The target is an RNA-binding S4 domain-containing protein from Bombilactobacillus.

Target sequence: MSTIIKNKTNQQILALINQVHKYYTPKLSPFLNPAQCFQAQQILAFQAGDCNAYFSGGYAHAERQRLLLAPSFLPVDEADFEIQLFEIEFNHKFVHLKHSQILGTLANLGLNRECFGDIITDGDRWQFWAEKQFQEFLLQEITRIGHNKVKVLPQPTEQLVAVKGDFSNETIISSSLRMDAVIAAAFHRSRKQVKDLIQSGQVFVNWEHQKHSDYLVTIGDSLSCRGWGRLTILDFLGQTRTNKYQLYLRIFRH

Starting minibinder sequence: MTLAEAVERLMREGDDERLFAVFDLMRKKLGQPPLDEEVRRNPEDPAARARFRRFVAEVERRLR

Computed backbone of the complex, before any changes:
Amino acid sequence: MSTIIKNKTNQQILALINQVHKYYTPKLSPFLNPAQCFQAQQILAFQAGDCNAYFSGGYAHAERQRLLLAPSFLPVDEADFEIQLFEIEFNHKFVHLKHSQILGTLANLGLNRECFGDIITDGDRWQFWAEKQFQEFLLQEITRIGHNKVKVLPQPTEQLVAVKGDFSNETIISSSLRMDAVIAAAFHRSRKQVKDLIQSGQVFVNWEHQKHSDYLVTIGDSLSCRGWGRLTILDFLGQTRTNKYQLYLRIFRH
Amino acid sequence: MTLAEAVERLMREGDDERLFAVFDLMRKKLGQPPLDEEVRRNPEDPAARARFRRFVAEVERRLR
Repeated sequence: MSTIIKNKTNQQILALINQVHKYYTPKLSPFLNPAQCFQAQQILAFQAGDCNAYFSGGYAHAERQRLLLAPSFLPVDEADFEIQLFEIEFNHKFVHLKHSQILGTLANLGLNRECFGDIITDGDRWQFWAEKQFQEFLLQEITRIGHNKVKVLPQPTEQLVAVKGDFSNETIISSSLRMDAVIAAAFHRSRKQVKDLIQSGQVFVNWEHQKHSDYLVTIGDSLSCRGWGRLTILDFLGQTRTNKYQLYLRIFRH
Repeated sequence: MTLAEAVERLMREGDDERLFAVFDLMRKKLGQPPLDEEVRRNPEDPAARARFRRFVAEVERRLR
């Protein structure tokens, strides 16, 4: 993420914090991508004051999420995120949709990408998330995807497809908190293979190139390894009797 | 900051617009009717201020 984009995200998050402190009412961000979510969490750890912060993209492990900032006295629930699940209805016998076709259709509606959450599938059905305020517009304007007639319908969250998981939550044992050891354990590679991947510029920590194999991982770090997958450090669970680290990770394997 | 602290600050500052927004939001969250028109017309009246304080006390009891 470039310095200019980081600065814009910082300013947006700080403005929301200030508005909550000034007005004592909840404030919502647009949908944030994973890098923006990470950056927001870092800012909120130090500058939230009396605000409580919540993230949701509508379902477990959503990548694109809205940030809800609220005064500490205010109870919040999922409806406060003002997001809506939509089903794309089509003739499954003759029509086979692709993620890129759906994304392209959404991109041509004249709305910012920030209005939309994830596009999801179980391999057969297709759904997407969007800000609730656009429901009538989306139902009216999306009548075709590519050359195919479709209909968009709002769905309750209970009708969420069983998203084909490309991630798992796992406990791993690593000899150290060094990035190279953690990646090696997570993807079942040798430390030499990991160091080679790092040296070839194929490893990112929090969406920035990381050249140092001895970088020490912390909770909340997202590590991307081109060709192998991605992982997020969710928690440090402790050490084994042999002083190895027990890490709880979310792992995306290619 | 507690709701009581926020309300007392807003009353001290004379910021009626934000005071009403906070009360309307809390009433909506608790499923209670909106603020009375008499309270909105005369927010600095001692009776109205007593109503604000009683509502805050009720909310804090419910949320504990």

All structures here are computed, and the effects on binding are estimates drawn from them that no experiment has tested.

## Candidate 1

Arg18→Met and Met26→Gln, both in the binder's second helix, are predicted to destabilize the complex, so the starting design remains the incumbent, the best design so far. Its Arg18 lies against target Lys22 and Tyr23, and its Met26 against target Phe73. Methionine removes a positive charge near Lys22, but glutamine brings a polar amide to an aromatic contact, which may outweigh that relief. The candidate cannot be placed reliably on the target, so its own contacts are unknown.

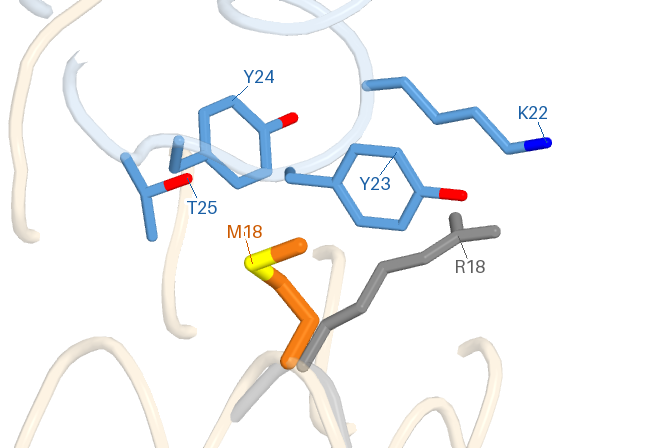
Arg18→Met is overlaid on the incumbent's pose, with the old side chain gray, the new one orange and target residues Lys22 to Thr25 blue. Dashes in these pictures mark polar contacts in a single prediction; a bond that most other predictions lack is treated as absent in the text.

## Candidate 2

With Thr2→Ser, Ala6→Leu and Leu25→Arg, computed binding goes down. In the incumbent, Thr2 only grazes target Phe73, Ala6 in the first helix meets target Tyr24, and Leu25 rests on target Pro26 and Leu74. No dependable arrangement emerges for the candidate, but a charged arginine is plausibly a poor match for those last two nonpolar residues.

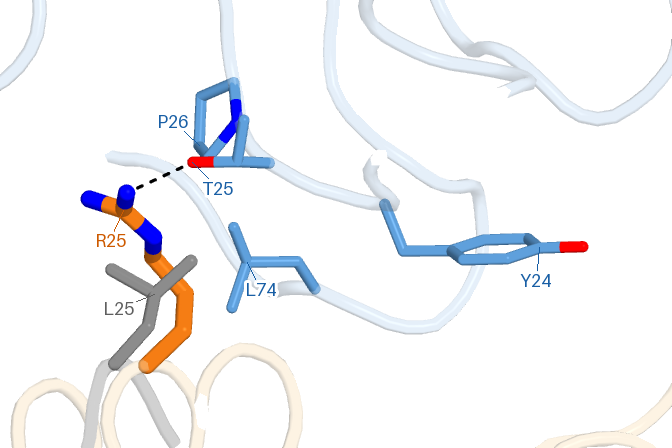
Leu25→Arg is shown with target Tyr24, Thr25, Pro26 and Leu74.

## Candidate 3

The combination of Leu3→Phe, Leu25→Asn and Met26→Gly is disfavored by the calculation. The original side chains together cover target Pro26, Phe73 and Leu74. Asparagine is polar, while glycine removes a side chain and tends to loosen a helix. Lost hydrophobic contact is thus a reasonable inference, although the modeled complex is too uncertain to confirm it.

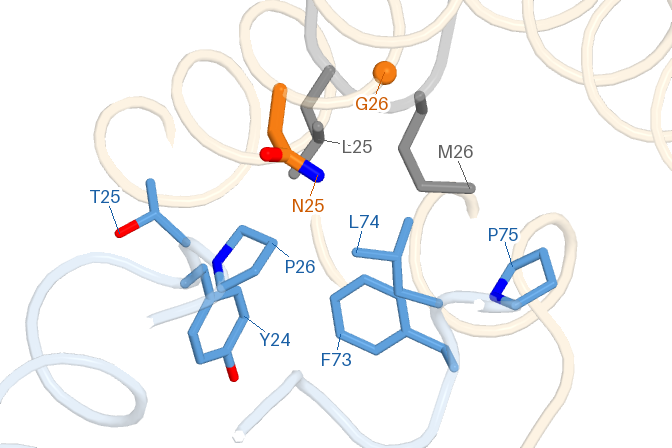
Leu25→Asn and Met26→Gly appear with target Pro26, Phe73, Leu74 and Pro75.

## Candidate 4

For Arg9→Gly, Leu10→Phe and Lys29→Arg, the predicted effect is negative. The incumbent holds target Tyr24 through a hydrogen bond from Arg9 and nonpolar contact from Leu10, while its Lys29 bonds to the target's Pro75 backbone and pairs with Asp80. Glycine cannot supply that side-chain bond to Tyr24, and arginine keeps lysine's charge but alters its geometry. Either could matter, as the new binding mode is unresolved.

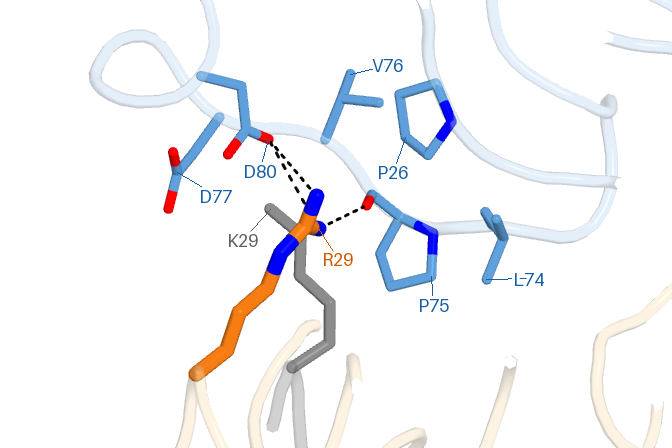
Lys29→Arg is drawn with target Pro75, Asp77 and Asp80.

## Candidate 5

Met1→Tyr, Leu3→Ser and Leu10→Gln give a poorer predicted binder. Before mutation, Met1 touches target Tyr24 and Asp50, and the two leucines contact target Phe73 and Tyr24, respectively. Polar replacements probably cover these rings less well, though the calculation offers no trustworthy placement to inspect.

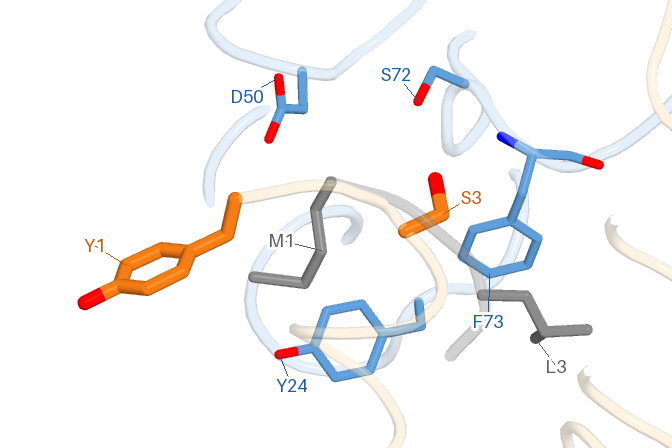
Met1→Tyr and Leu3→Ser are superimposed on the incumbent's pose beside target Tyr24, Asp50, Ser72 and Phe73.

## Candidate 6

Leu3→Phe, Ala6→Val and Leu25→Ile are predicted to stabilize the complex greatly, and all three pass into a new incumbent. Phe3 keeps the contact with target Phe73, now between two aromatic rings. Val6 reaches target Phe73 as well as Tyr24, and Ile25 adds target Thr25 to Pro26 and Leu74. Binder Met1, meanwhile, loses its contact with target Tyr24.

Modestly enlarged or reshaped hydrophobic side chains seem to fit this surface more closely. No single mutation can take the credit, and the presence of Phe3 in the disfavored candidate 3 shows that it does not guarantee a gain.

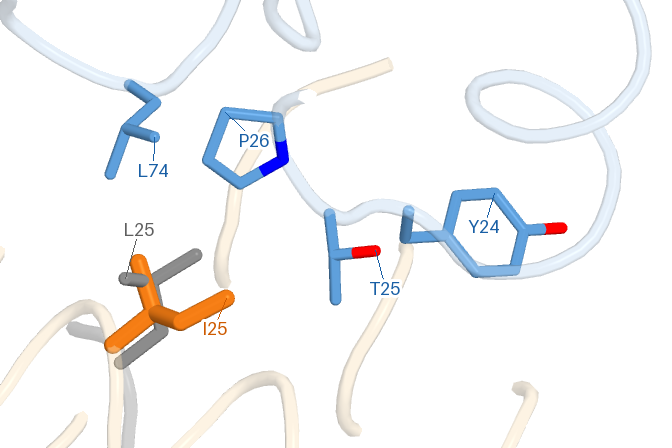
Leu25→Ile is shown among target Tyr24, Thr25, Pro26 and Leu74.

## Candidate 7

After Thr2→Met, Val6→Ile and Lys29→Ala, computed binding goes down sharply. The incumbent's Lys29 forms salt bridges with target Asp77 and Asp80 and a hydrogen bond to the Pro75 backbone, none of which alanine's methyl group can make. This is a likely cost, although isoleucine could also crowd target Tyr24 and Phe73. The candidate's position on the target remains undetermined.

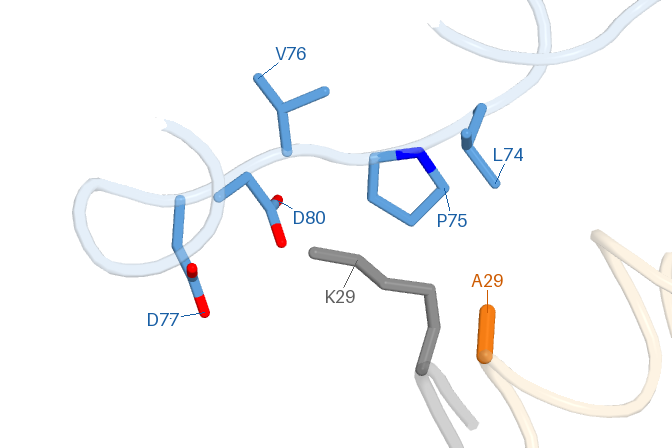
Lys29→Ala appears with target Pro75, Asp77 and Asp80.

## Candidate 8

Phe3→Tyr, Val6→Ile and Ile25→Val are strongly disfavored by the calculation. These conservative changes add a hydroxyl near target Phe73, add a carbon near Tyr24 and Phe73, and remove one beside Thr25, Pro26 and Leu74. No reliable complex results, which suggests a fit sensitive to shape. Ile6 is shared with candidate 7, but neither case isolates it.

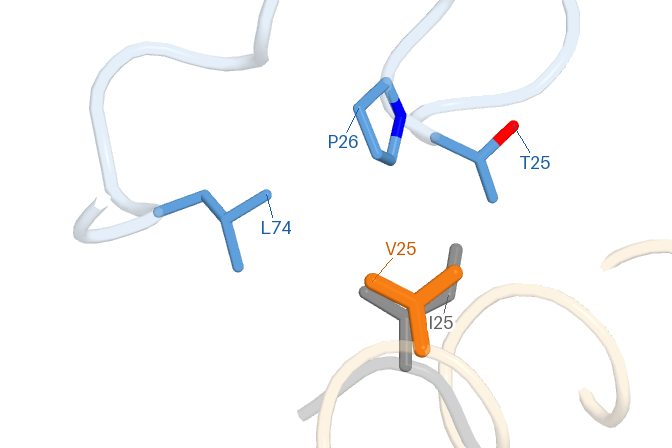
Ile25→Val is drawn beside target Thr25, Pro26 and Leu74.

## Candidate 9

The candidate carrying Met1→Trp, Arg18→Gln and Lys29→Leu is a much poorer predicted binder. In the incumbent, Met1 makes a backbone hydrogen bond with target Asp50, and Arg18 bonds to the backbone of target Lys22. Leucine removes the charge facing target Asp77 and Asp80, and tryptophan adds considerable bulk at the terminus. Without a credible bound structure, both explanations are tentative.

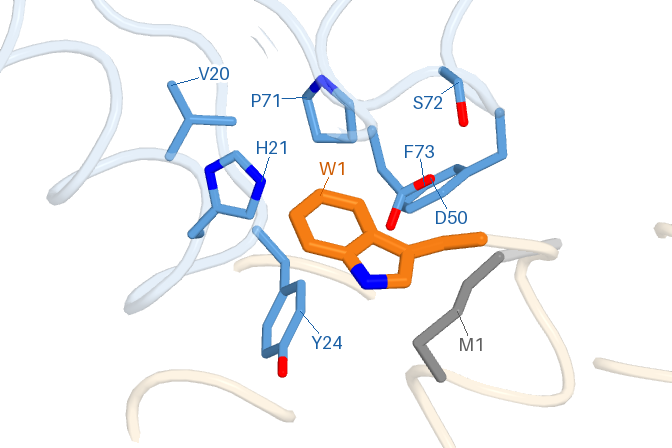
Met1→Trp is shown with target His21, Tyr24, Asp50 and Phe73.

## Candidate 10

Met1→Val, Leu10→Met and Met26→Leu have a strongly negative predicted effect. Val1 retains the backbone bond to target Asp50, and Met10 still meets target Tyr24. Leu26 keeps target Phe73 and Leu74 but no longer touches Pro75. Methionine's longer, flexible chain may be needed to span this loop, though so small a change in contacts only partly explains the drop.

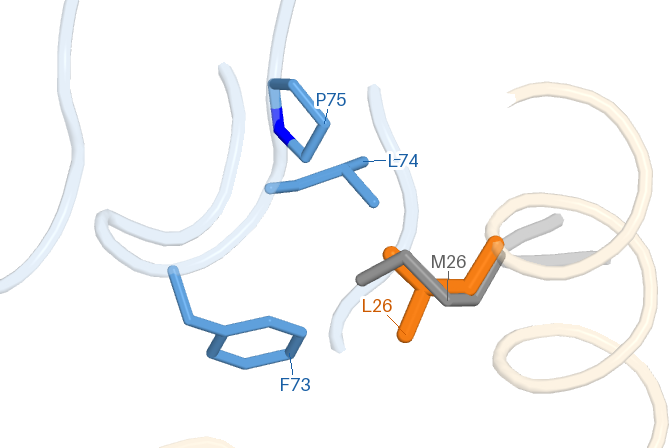
Met26→Leu appears against target Phe73, Leu74 and Pro75.

## Candidate 11

With Arg9→Lys and Leu63→Phe, computed binding goes up, and both mutations join the incumbent. Lys9 preserves the hydrogen bond to target Tyr24, and Phe63, in the binder's C-terminal loop, lies on target Pro75 as leucine does. Aromatic rings often stack well on proline, which may help here, but the unchanged partners do not reveal which mutation matters.

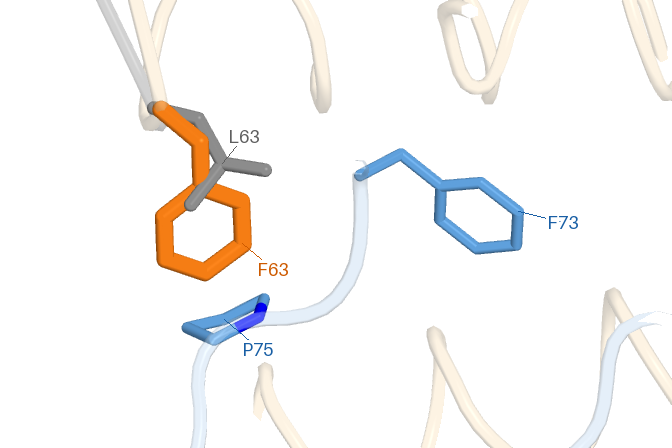
Leu63→Phe is drawn with target Phe73 and Pro75.

## Candidate 12

Arg18→Thr, Phe23→Ile and Arg27→Leu, all in the second helix, are favored by the calculation and carried forward. Thr18 stays against target Tyr23 but gives up arginine's contacts with target Lys22, including the backbone hydrogen bond. Binder positions 23 and 27 have no consistent target partner before or after. The contacts therefore leave the gain unexplained; less positive charge near Lys22 or better packing within the binder might contribute.

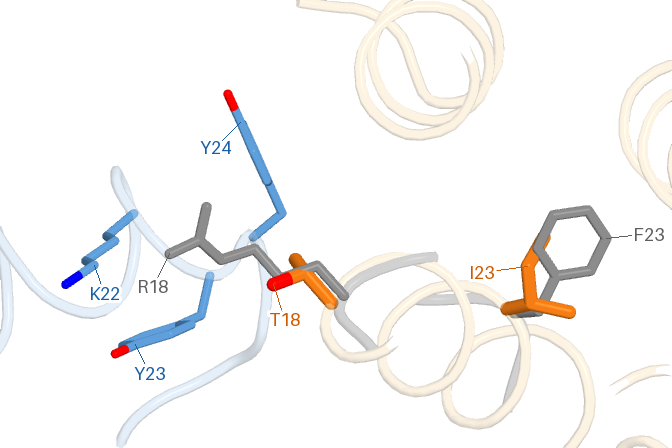
Arg18→Thr and Phe23→Ile are shown with target Lys22, Tyr23 and Tyr24.

## Candidate 13

Met1→Ile, Phe3→Trp and Lys9→Arg are predicted to destabilize the complex severely. The mutated positions keep their respective target partners, Asp50, Phe73 and Tyr24. Elsewhere, however, binder Val22 loses target Phe73, and binder Met26 loses both Phe73 and Leu74. One reading is that the larger tryptophan keeps its own contact while displacing the second helix from the target loop.

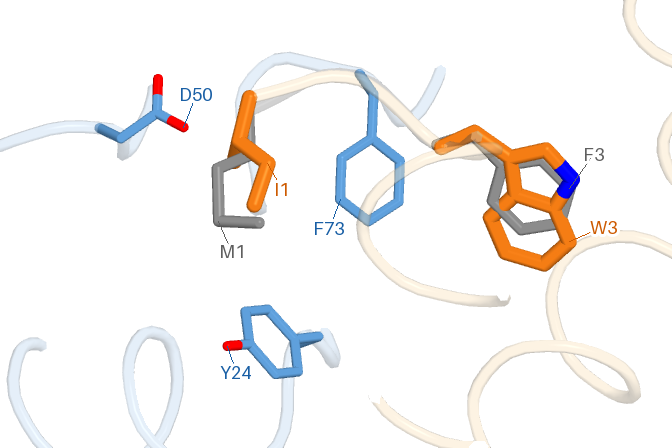
Met1→Ile and Phe3→Trp appear beside target Tyr24, Asp50 and Phe73.

## Candidate 14

Phe3→Thr, Val6→Asn and Ala21→Ser yield a far poorer predicted binder. The incumbent's Phe3 and Val6 together cover target Phe73 and Tyr24, whereas its Ala21 only brushes target Thr25. The candidate has no well-defined placement, but small polar groups would be expected to serve the two aromatic rings poorly.

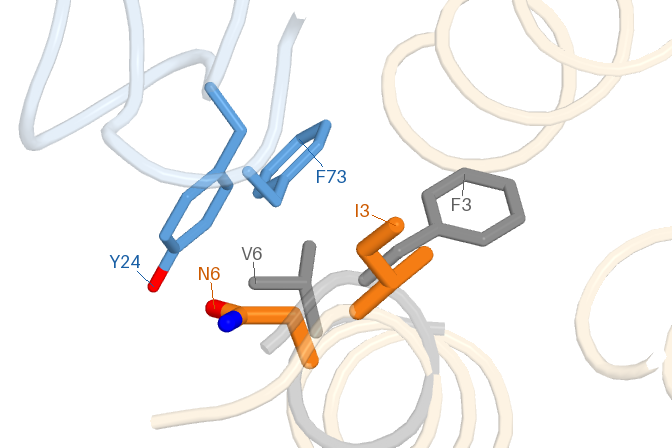
Val6→Asn and Phe3→Thr are overlaid on the incumbent's pose near target Tyr24 and Phe73.

## Candidate 15

For Met1→Phe, Met26→Leu and Lys29→Arg, the predicted effect is large and negative. Phe1 keeps the backbone bond and gains contact with target His21, Tyr24, Asp50, Pro71 and Phe73. Against this, Leu26 again misses target Pro75, Arg29 pairs with target Asp80 but not Asp77, and binder Ile25 loses target Pro26. Added contact at the terminus apparently fails to compensate for a looser fit along the second helix.

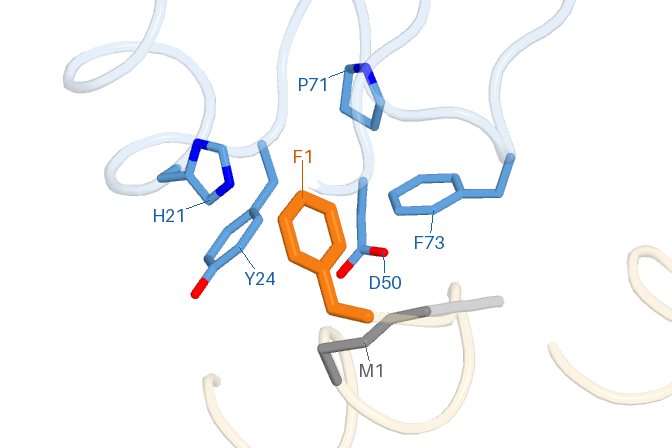
Met1→Phe is drawn among target His21, Tyr24, Asp50, Pro71 and Phe73.

## Candidate 16

Met1→Ala, Leu10→Asn and Ile25→Phe send computed binding steeply down. The terminal backbone bond moves from target Asp50 to Ser72, Asn10 scarcely reaches target Tyr24, and Phe25 keeps target Pro26 and Leu74 but loses Thr25. The hydrogen bonds from binder Lys9 to target Tyr24 and from binder Lys29 to target Pro75 also disappear, suggesting that altered side-chain sizes shift the whole interface.

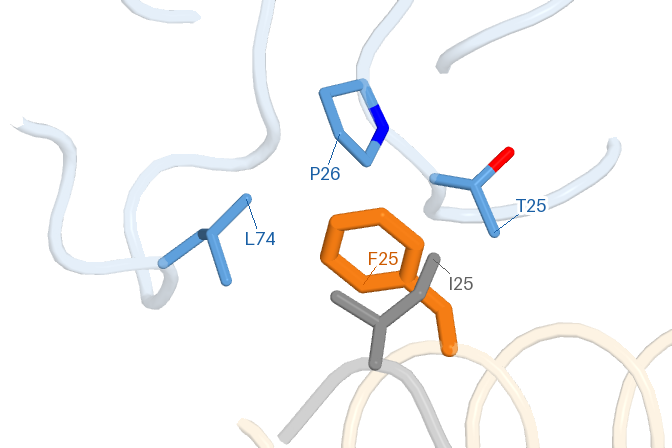
Ile25→Phe is shown against target Thr25, Pro26 and Leu74.

## Candidate 17

Together, Phe3→Thr, Thr18→Tyr and Ala21→Gln are heavily disfavored by the calculation. As in candidate 14, threonine removes the aromatic partner of target Phe73. The other mutations add bulk near target Tyr23 and Thr25, where room may be limited, but the bound geometry is too doubtful to separate these effects.

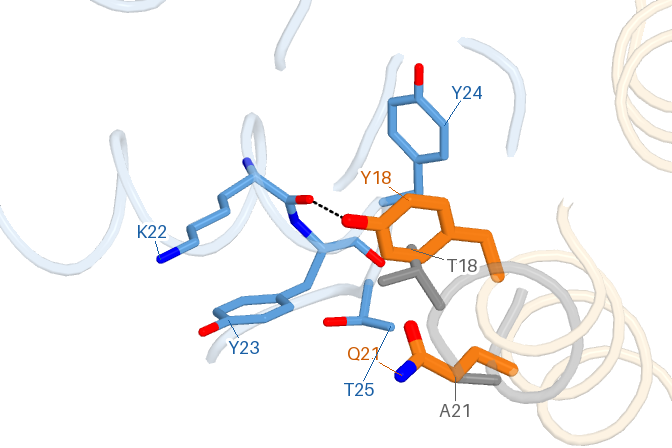
Thr18→Tyr and Ala21→Gln appear with target residues Lys22 to Thr25.

## Candidate 18

Ala21→Leu and Phe63→Tyr are predicted to destabilize the complex, and the incumbent stands. Leu21, like alanine, only skims target Thr25, and Tyr63 remains on target Pro75. These contacts do not account for the decline, although the added hydroxyl or the larger leucine may carry a cost.

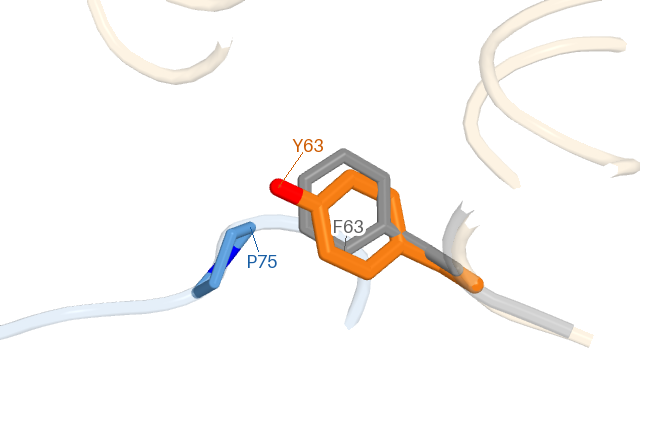
Phe63→Tyr is drawn beside target Pro75.

## The resulting design

The best design overall is candidate 12, a far better predicted binder than the start. It carries Leu3→Phe, Ala6→Val, Arg9→Lys, Arg18→Thr, Phe23→Ile, Leu25→Ile, Arg27→Leu and Leu63→Phe, and its interface is modeled with confidence.

Final sequence: MTFAEVVEKLMREGDDETLFAVIDIMLKKLGQPPLDEEVRRNPEDPAARARFRRFVAEVERRFR

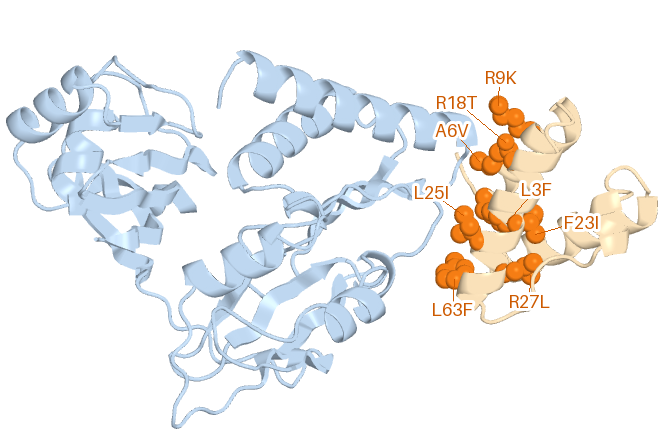
The whole final complex is shown with the target pale blue, the binder pale orange and the side chains that differ from the start as orange spheres.

The predictions favor a closely fitted hydrophobic face against two target loop segments, Tyr24 to Pro26 and Phe73 to Pro75. Binder Phe3, Val6, Leu10 and Val22 cover the rings of target Tyr24 and Phe73. A branched isoleucine at binder position 25 suits target Thr25, Pro26 and Leu74, a flexible methionine at 26 spans Phe73 to Pro75, and a phenylalanine at 63 rests on Pro75. Around this face, the favored binder has a terminal backbone bond to target Asp50, a small Thr18 at target Tyr23, Lys9 bonded to target Tyr24, and Lys29 engaging target Asp77, Asp80 and the Pro75 backbone.

The calculation disfavors candidates that make the hydrophobic face polar, place larger rings at binder positions 1, 3 or 25, or replace binder Met26 or Lys29. Because the mutations always come in groups, these preferences are inferences, but they point toward moderate changes in nonpolar shape that keep both helices seated on the target.